# A three-helix minibinder against a Fervidicoccus ParB/Sulfiredoxin domain-containing protein

The surface this binder covered on the Fervidicoccus ParB/Sulfiredoxin domain-containing protein was a mix of helix and loop, with exposed aromatic and aliphatic side chains bordered by charges. No experimental measurements were used, so all structures and binding effects here are computational predictions.

Target sequence (possibly one domain of the protein): MSTMSIRSWRKAELLRIDEIIPAEDIEEPRLKYLLASLREKKVLHRPIIVEHRKMLVIDGHHRLRALEASGAKLVPVILADYRSDVRSVGRWMYIGSWSIDRETVLKRGLEELEHLVKRGGSRKIEAKVRNETMSIKADRLDAYISLKYSELLRRVMNELSKVPFDEGKCRSSEICLSFPELEIDDMYRIPYTSLLPPRSTLHETSLKEIEVPFKLNDLGGRF

Starting binder, 65 residues: MPYRFDRDSEEFRRFVRNARRFLRFLARRGDRAEIDEALADAALYLTPEELAVYRRIAERILAAR

Folding the sequences together gives this model.
């Protein structure tokens, strides 16, 4: 029987947790908060979104890690087609007020990062410090992976606000640091490196609105 | 330094976990050639020391089949 409902092929499926490939590293404060919430509620309301060709996580990295840390064997998943289900892939920026200390650490961190990235590429890491602009040409994925090794840059970034990229807000901020947008081809290469970039993409998809509750006890973990 | 992360760090543990997960995924498909390609791709981004860890994980997974 053919189904007339497009919604029927968007049902959540229970898949083995070891079949799902993460694409971004997690942020520990977000994970801690999520674990506490899951222990209290005993229900996962939003399935993770997984691209079906490589089993690559599009959305739900913290939920995946929380389930894994709890010993779950199964994960609720909505399988997606990257081309048809993702309307855009946005990026983050880091903004804040100027200080001499922030400027100093930021400039030294950018010098450090420049030595870490491989050269080449048509995209760039950009920083604005008041009236001064600096940029580093970089391969898109290499820029994010190299960031994991830049202690100085990460230090100043922790003092800045991480917000969705907005050219106007970047221009009006005393400090604005931005990284190139990752594309779908970059996302597919991430698993091969096993060095997951930090949370760096902002996938736009209506699939994030889908809620299907699953009792955590049915997933095979200890919650 | 041979590793960019302290070997007791969460960052290093995540690297190892991610490597095992992905290499098991490839091995489950029965495709040794994809594991060889994964090693070549990993070499583009990993230090020699990190690559040595990655390679040992791949060897153990293949040996356990």
């Amino acid at each position: 029987m053919s189904t007339m409902s497009i919604r029927s092929w968007r049902k959540a499926e229970l898949l083995r947790i070891d079949e799902i490939i993460p694409a971004e590293d997690i942020e520990e404060p977000r994970l801690k908060y999520l674990l506490a919430s899951l222990r209290e509620k005993k229900v996962l309301h939003r399935p993770i979104i997984v691209e079906h060709r490589k089993m690559l996580v599009i959305d739900g990295h913290h939920r995946l890690r929380a389930l894994e840390a709890s010993g779950a064997k199964l994960v609720p998943v909505i399988l997606a087609d990257y081309r048809s289900d993702v309307r855009s892939v946005g990026r983050w920026m880091y903004i804040g007020s100027w200080s001499i200390d922030r400027e100093t650490v930021l400039k030294r961190g950018l010098e450090e990062l420049e030595h870490l990235v491989k050269r080449g590429g048509s995209r760039k890491i950009e920083a604005k410090v008041r009236n001064e602009t600096m940029s580093i040409k970089a391969d898109r994925l290499d820029a994010y992976i190299s960031l994991k090794y830049s202690e100085l840059l990460r230090r100043v970034m922790n003092e800045l606000s991480k917000v969705p990229f907005d050219e106007g807000k970047c221009r009006s901020s005393e400090i604005c640091l931005s990284f190139p947008e990752l594309e779908i081809d970059d996302m597919y290469r991430i698993p091969y490196t096993s060095l997951l970039p930090p949370r760096s993409t902002l996938h736009e998809t209506s699939l994030k609105e889908i809620e299907v509750p699953f009792k955590l006890n049915d997933l095979g973990g200890r919650f | 330094m041979p590793y960019r992360f302290d070997r007791d760090s969460e960052e290093f543990r995540r690297f190892v976990r991610n490597a095992r997960r992905f290499l098991r995924f490839l091995a489950r498909r029965g495709d040794r050639a994809e594991i060889d390609e994964a090693l070549a791709d990993a070499a583009l981004y990993l230090t020699p020391e990190e690559l040595a860890v990655y390679r040992r994980i791949a060897e153990r997974i293949l040996a356990a089949r």

Each step changed the best design so far and was compared with it. Target residues are labelled as such, and all others belong to the binder.

## Helices 1 and 2 against target residues 191–196

Step 1 was E11S+F15V+L44Y+E50K. In helix 1, E11 had formed a salt bridge with target K148, and F15 had rested on target S194 and L195. L44 in helix 2 had no lasting contact, and E50 in helix 3 only grazed target Y149 and L195. Set against the starting design, the variant was predicted to bind less well. It could not be placed reliably, though lost bulk at 15 and the missing salt bridge were plausible causes.

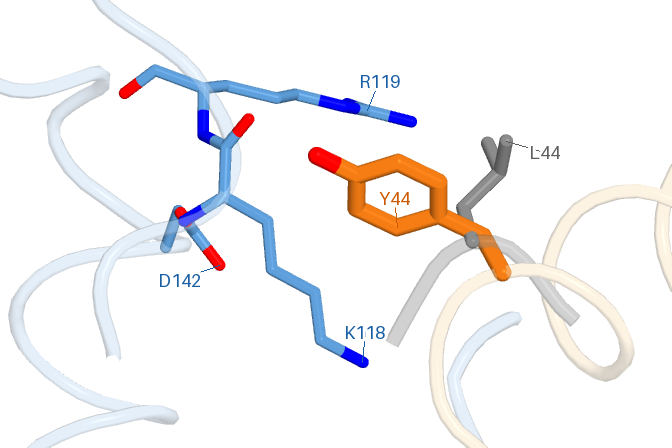
L44Y near target K118, R119 and D142, with the old side chain gray, the new one orange and target residues blue. In every panel, a dashed line is a polar contact in that particular model; the text counts only contacts that most of the models share.

Step 2 was E11A+F22E+Y45L. Besides E11's salt bridge, this involved F22 in helix 1, which lay against target I21, P191 and Y192, and Y45 in helix 2, which covered target L141, D142, I145 and T193. The changes were predicted to leave a much poorer binder, with no dependable pose. Putting a carboxylate into F22's nonpolar site was probably costly, although the other changes may have contributed.

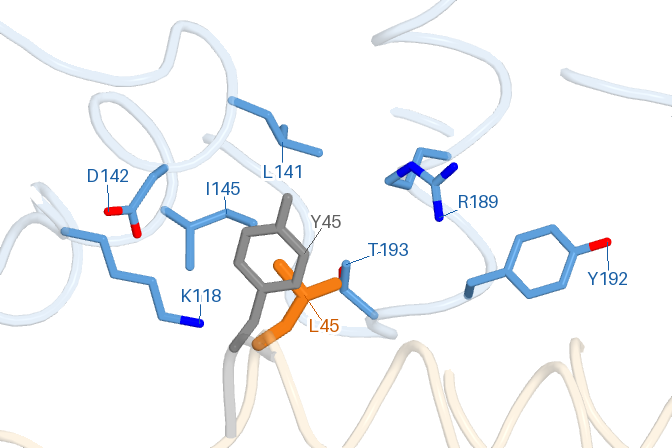
Y45L laid onto the earlier pose, near target L141, D142, I145 and T193.

Step 3, F15V+F22Y+L44S, changed the phenylalanines on target S194/L195 and I21/P191/Y192, along with the noncontacting L44. The expected grip was looser, and the binding position was again uncertain. Valine may have been too short at 15, or the tyrosine hydroxyl awkward at 22.

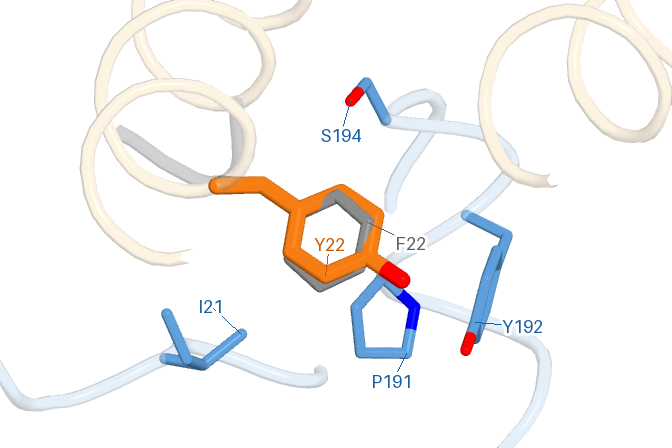
F22Y laid onto the earlier pose, beside target I21, P191, Y192 and S194.

## The edges around target R65, R189 and Y192

Step 4 was R14M+D41E+L44K. R14 in helix 1 had paired with target D25, D41 in helix 2 had touched target Y192, and L44 had no regular partner. Afterwards the predicted affinity was higher, and this became the best design so far. M14 lay against target R65, E41 reached target R189 as well as Y192, and K44 only brushed target K118. R17 also gained a salt bridge with target E68, and E37 met target Y192. Removing a positive charge near target R65 and lengthening residue 41 may both have helped.

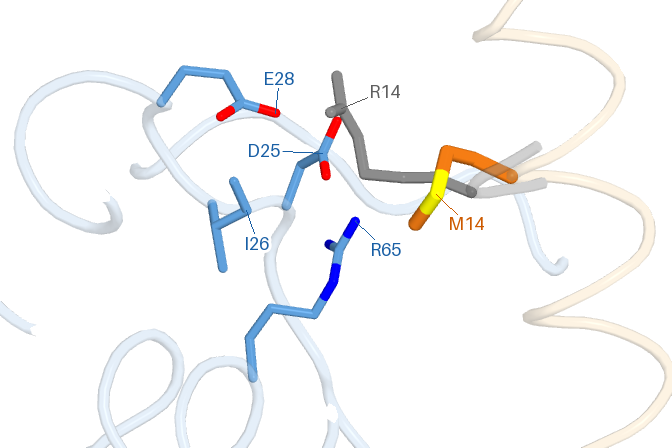
R14M among target D25, I26, E28 and R65.

Step 5 was F15L+A19H+E37R+E41Q. In helix 1, F15 had sat on target S194 and L195, and A19 had made a backbone hydrogen bond to target S194. In helix 2, E37 and E41 had touched target Y192, with E41 also reaching target R189. The variant's predicted binding was superior, so it was carried forward. L15 contacted target L195 and L196, H19 leaned on target S194, and R37 and Q41 both stayed on target Y192. Leucine probably suited the neighboring target leucines, but contacts shifted elsewhere too, and no single change could be credited.

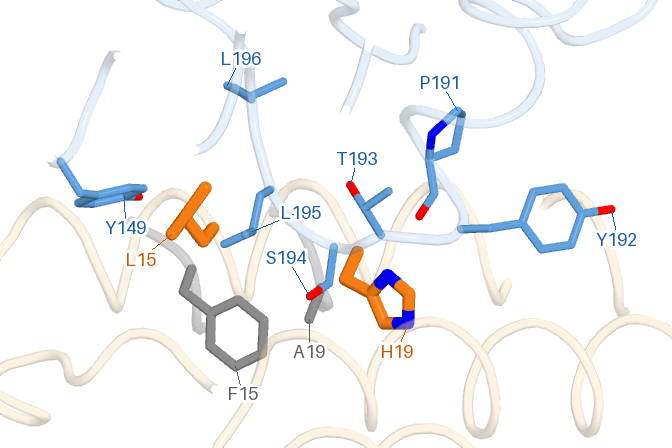
F15L and A19H beside target Y149 and the P191–L196 stretch.

Step 6 was M14S+E34G+Y54Q. M14 had lain on target R65 and L196, E34 in helix 2 had hydrogen-bonded to target Y192, and Y54 in helix 3 had touched target S194. These changes were predicted to make a better binder and were kept. All three positions largely let go of the target, so their own contacts did not explain the gain. The binder shifted, however, bringing L15 onto target S194 and letting N18 hydrogen-bond to that serine's backbone. Smaller side chains may have allowed a better seating.

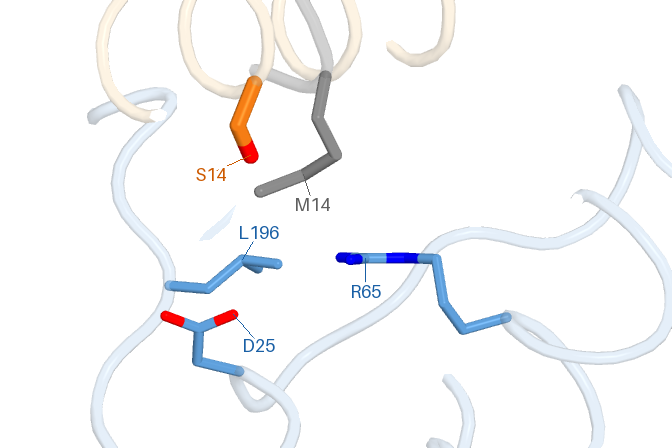
M14S near target D25, R65 and L196.

Step 7 was D6E+R37E. D6, in the N-terminal loop, had no persistent contact, while R37 had rested on target Y192. The modelled grip was tighter, making this the best design so far. E6 still had no steady partner, whereas E37 kept the tyrosine contact and added a salt bridge with target R189. Replacing a like charge with a complementary one was the likeliest explanation.

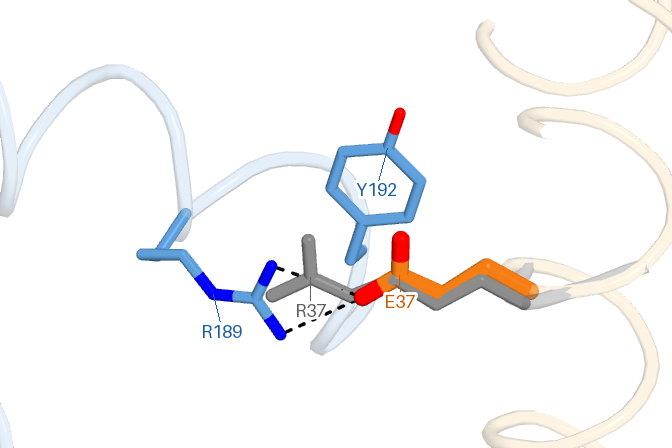
R37E beside target R189 and Y192.

## The face of helix 1

Step 8 was L15E+F22A+L26Y+R29K, all in helix 1. L15 had covered target S194 and L195, and F22 had sat against target I21, P191 and Y192. L26 had grazed target Y192, and R29 had hydrogen-bonded to the backbone of target R53. Predicted affinity fell sharply, and no trustworthy pose emerged. Charging one hydrophobic contact while truncating another probably removed too much nonpolar packing.

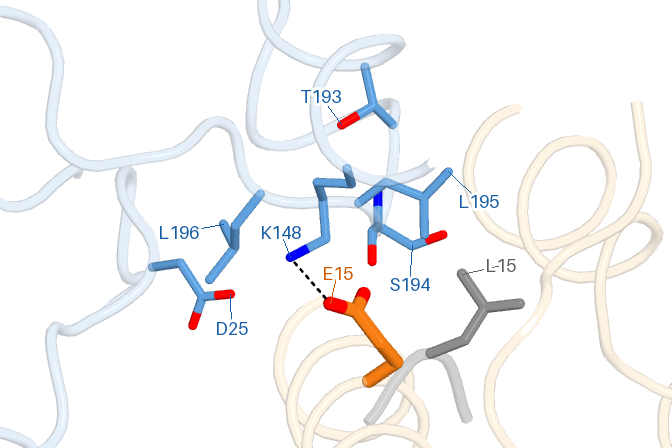
L15E near target D25, K148 and T193–L196.

Step 9 was F5L+L15K+E37L. F5, in the N-terminal loop, had touched target Y149 and L195, L15 target S194 and L195, and E37 target R189 and Y192. Computed binding was about the same, so the step 7 design stayed. L5 kept only target Y149, and L37 only target Y192. K15 preserved leucine's contacts and added a hydrogen bond to the backbone of target T193. Lysine's long hydrocarbon stem could apparently stand in for leucine, and gains may have offset losses such as the salt bridge.

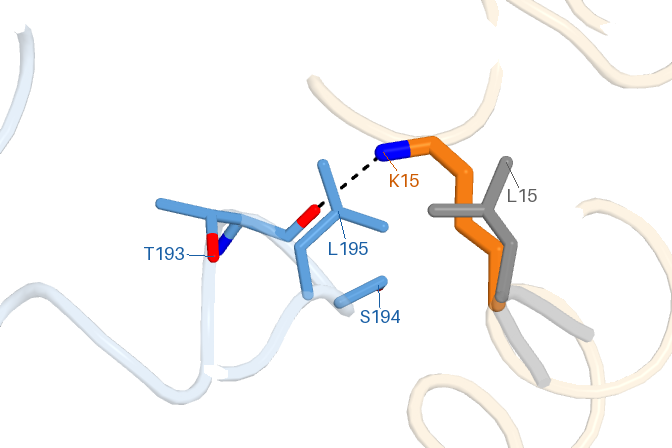
L15K against target T193, S194 and L195.

Step 10 was F22I+F25V+R28H+E37D. F22 had occupied the target I21/P191/Y192 site, and F25, a turn further along, had covered target E19, I21 and M55. R28 had formed a salt bridge and a backbone hydrogen bond with target D18, close to the like-charged target R16. E37 had paired with target R189. The predicted result was a far poorer binder without a reliable pose. Every replacement was shorter or smaller, and losing both rings around target I21 seemed especially likely to matter.

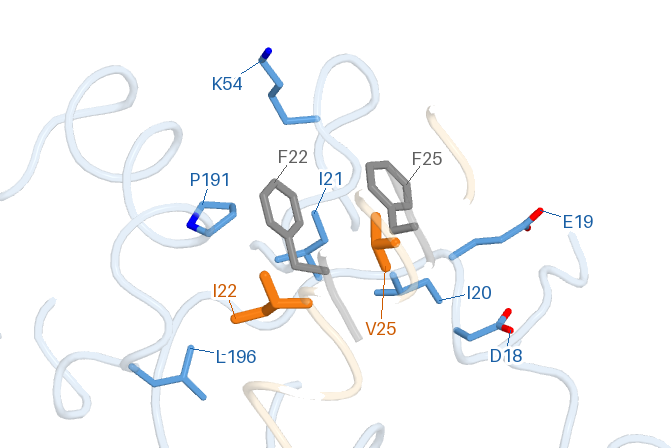
F25V and F22I near target D18–I21, K54 and P191.

## Around target S194 and L195

Step 11 was Y3L+F5L+Y45R. In the N-terminal loop, Y3 had touched target L195, and F5 both target L195 and Y149. Y45 now lay against target S194 and hydrogen-bonded to it. The expected grip was much looser. L3 and L5 contacted only target Y149, while R45 touched target L195 and bonded to the backbone of target T193. N18 lost its hold on target S194, suggesting that the arrangement around this serine had been disturbed.

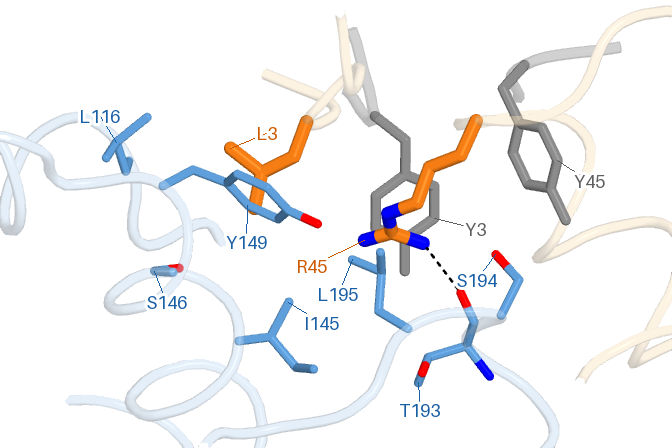
Y3L and Y45R near target Y149, T193, S194 and L195.

Step 12 was Y3F+L15E+N18H. Y3 had rested on target L195, and L15 on target S194 and L195. N18 had touched target S194 and L196, hydrogen-bonding to the serine's backbone. Predicted affinity was far lower. F3 moved to target Y149. E15 gained a salt bridge with target K148 and a bond to the backbone of target L196, but sat near the acidic target D25. H18 touched target P22, L195 and L196. Both N18's and Y45's hydrogen bonds to target S194 disappeared, which, together with the charge repulsion, may have outweighed the new contacts.

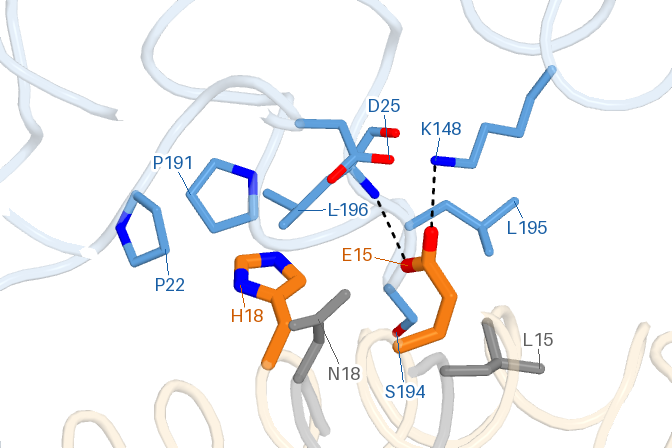
L15E and N18H among target P22, D25, K148 and S194–L196.

Step 13 was R4F+Y45S. R4, in the N-terminal loop, had only skimmed target Y149, whereas Y45 had both contacted and hydrogen-bonded to target S194. The variant's computed binding was greatly inferior. F4 found no stable partner, and S45 hardly reached target L195. L15 came off target L195, and N18 off target S194. Serine kept a hydroxyl but presumably lacked tyrosine's reach and bulk.

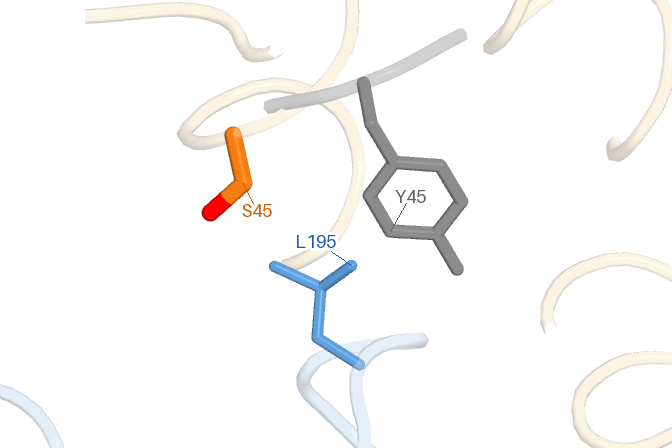
Y45S near target L195, with the old binder laid onto the new pose.

## Helix 1 over target I21 and P22

Step 14 was L15E+R21Q+F22I+L26V. R21 had hydrogen-bonded to the backbones of target I17 and I20, lain on target P22 and paired with target E68. L15 had covered target S194 and L195, F22 had met target I21, P191 and Y192, and L26 had brushed target Y192. The changes were predicted to leave a much weaker binder, which could not be positioned convincingly. Glutamine could not reproduce arginine's salt bridge, though the changes at 15 and 22 were suspects too.

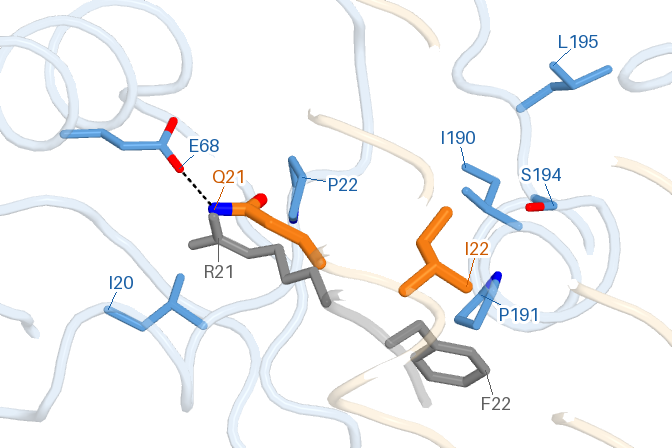
R21Q and F22I near target I20, P22, E68 and P191.

Step 15 was P2I+F5L+L15M+F22L. P2 had grazed target Y149, and F5 had contacted target Y149 and L195. L15 had sat on target S194 and L195, and F22 on target I21, P191 and Y192. The modelled grip was looser. I2 settled on target Y149, but L5 disengaged, M15 kept only target S194, and L22 no longer reached target I21. N18 also lost target S194 and L196. Staying hydrophobic was apparently not enough without the matching shape.

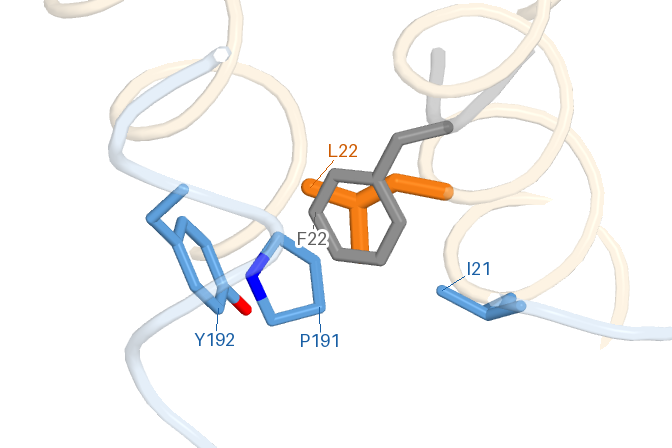
F22L against target I21, P191 and Y192.

## What this target wants from a binder

The best design overall came from step 7. It was predicted to bind far better than the start, with a confidently modelled interface, and carried D6E+R14S+F15L+A19H+E34G+D41Q+L44K+Y54Q.

Final sequence: MPYRFERDSEEFRSLVRNHRRFLRFLARRGDRAGIDEALAQAAKYLTPEELAVQRRIAERILAAR

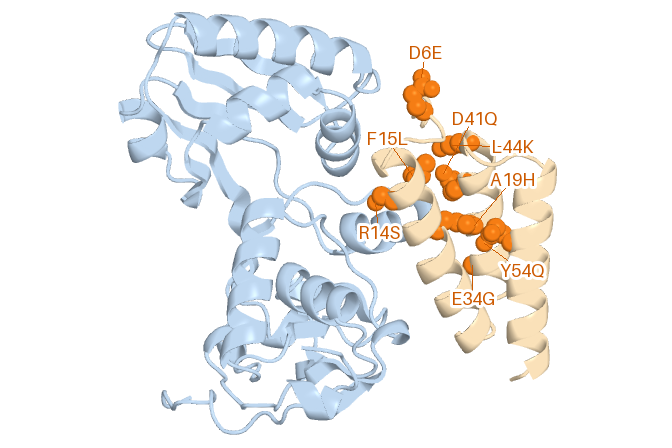
The final complex, with the target pale blue, the binder pale orange and side chains that differ from the start as orange spheres.

Changes always came in groups, so preferences at single positions remained inferences. The predictions favored phenylalanine at 22, against target I21, P191 and Y192, and tyrosine at 45, beside target S194. Every variant replacing either ranked lower. Position 15 suited a side chain with enough nonpolar length to cover target L195: leucine was kept and lysine appeared tolerable, while valine, methionine and glutamate occurred only in variants predicted to be weaker.

Around that center, the predictions favored keeping Y3 and F5 on target L195, F25 over target I21 and M55, and N18's hydrogen bond to the backbone of target S194. They also favored complementary charges, with R21 facing target E68, R28 facing target D18 and, less critically, E37 facing target R189. Positions 14, 34 and 54 could give up their contacts. The main things to avoid were shrinking the central aromatics, placing an acid at 15 or 22, and disturbing the hydrogen bonds around target S194.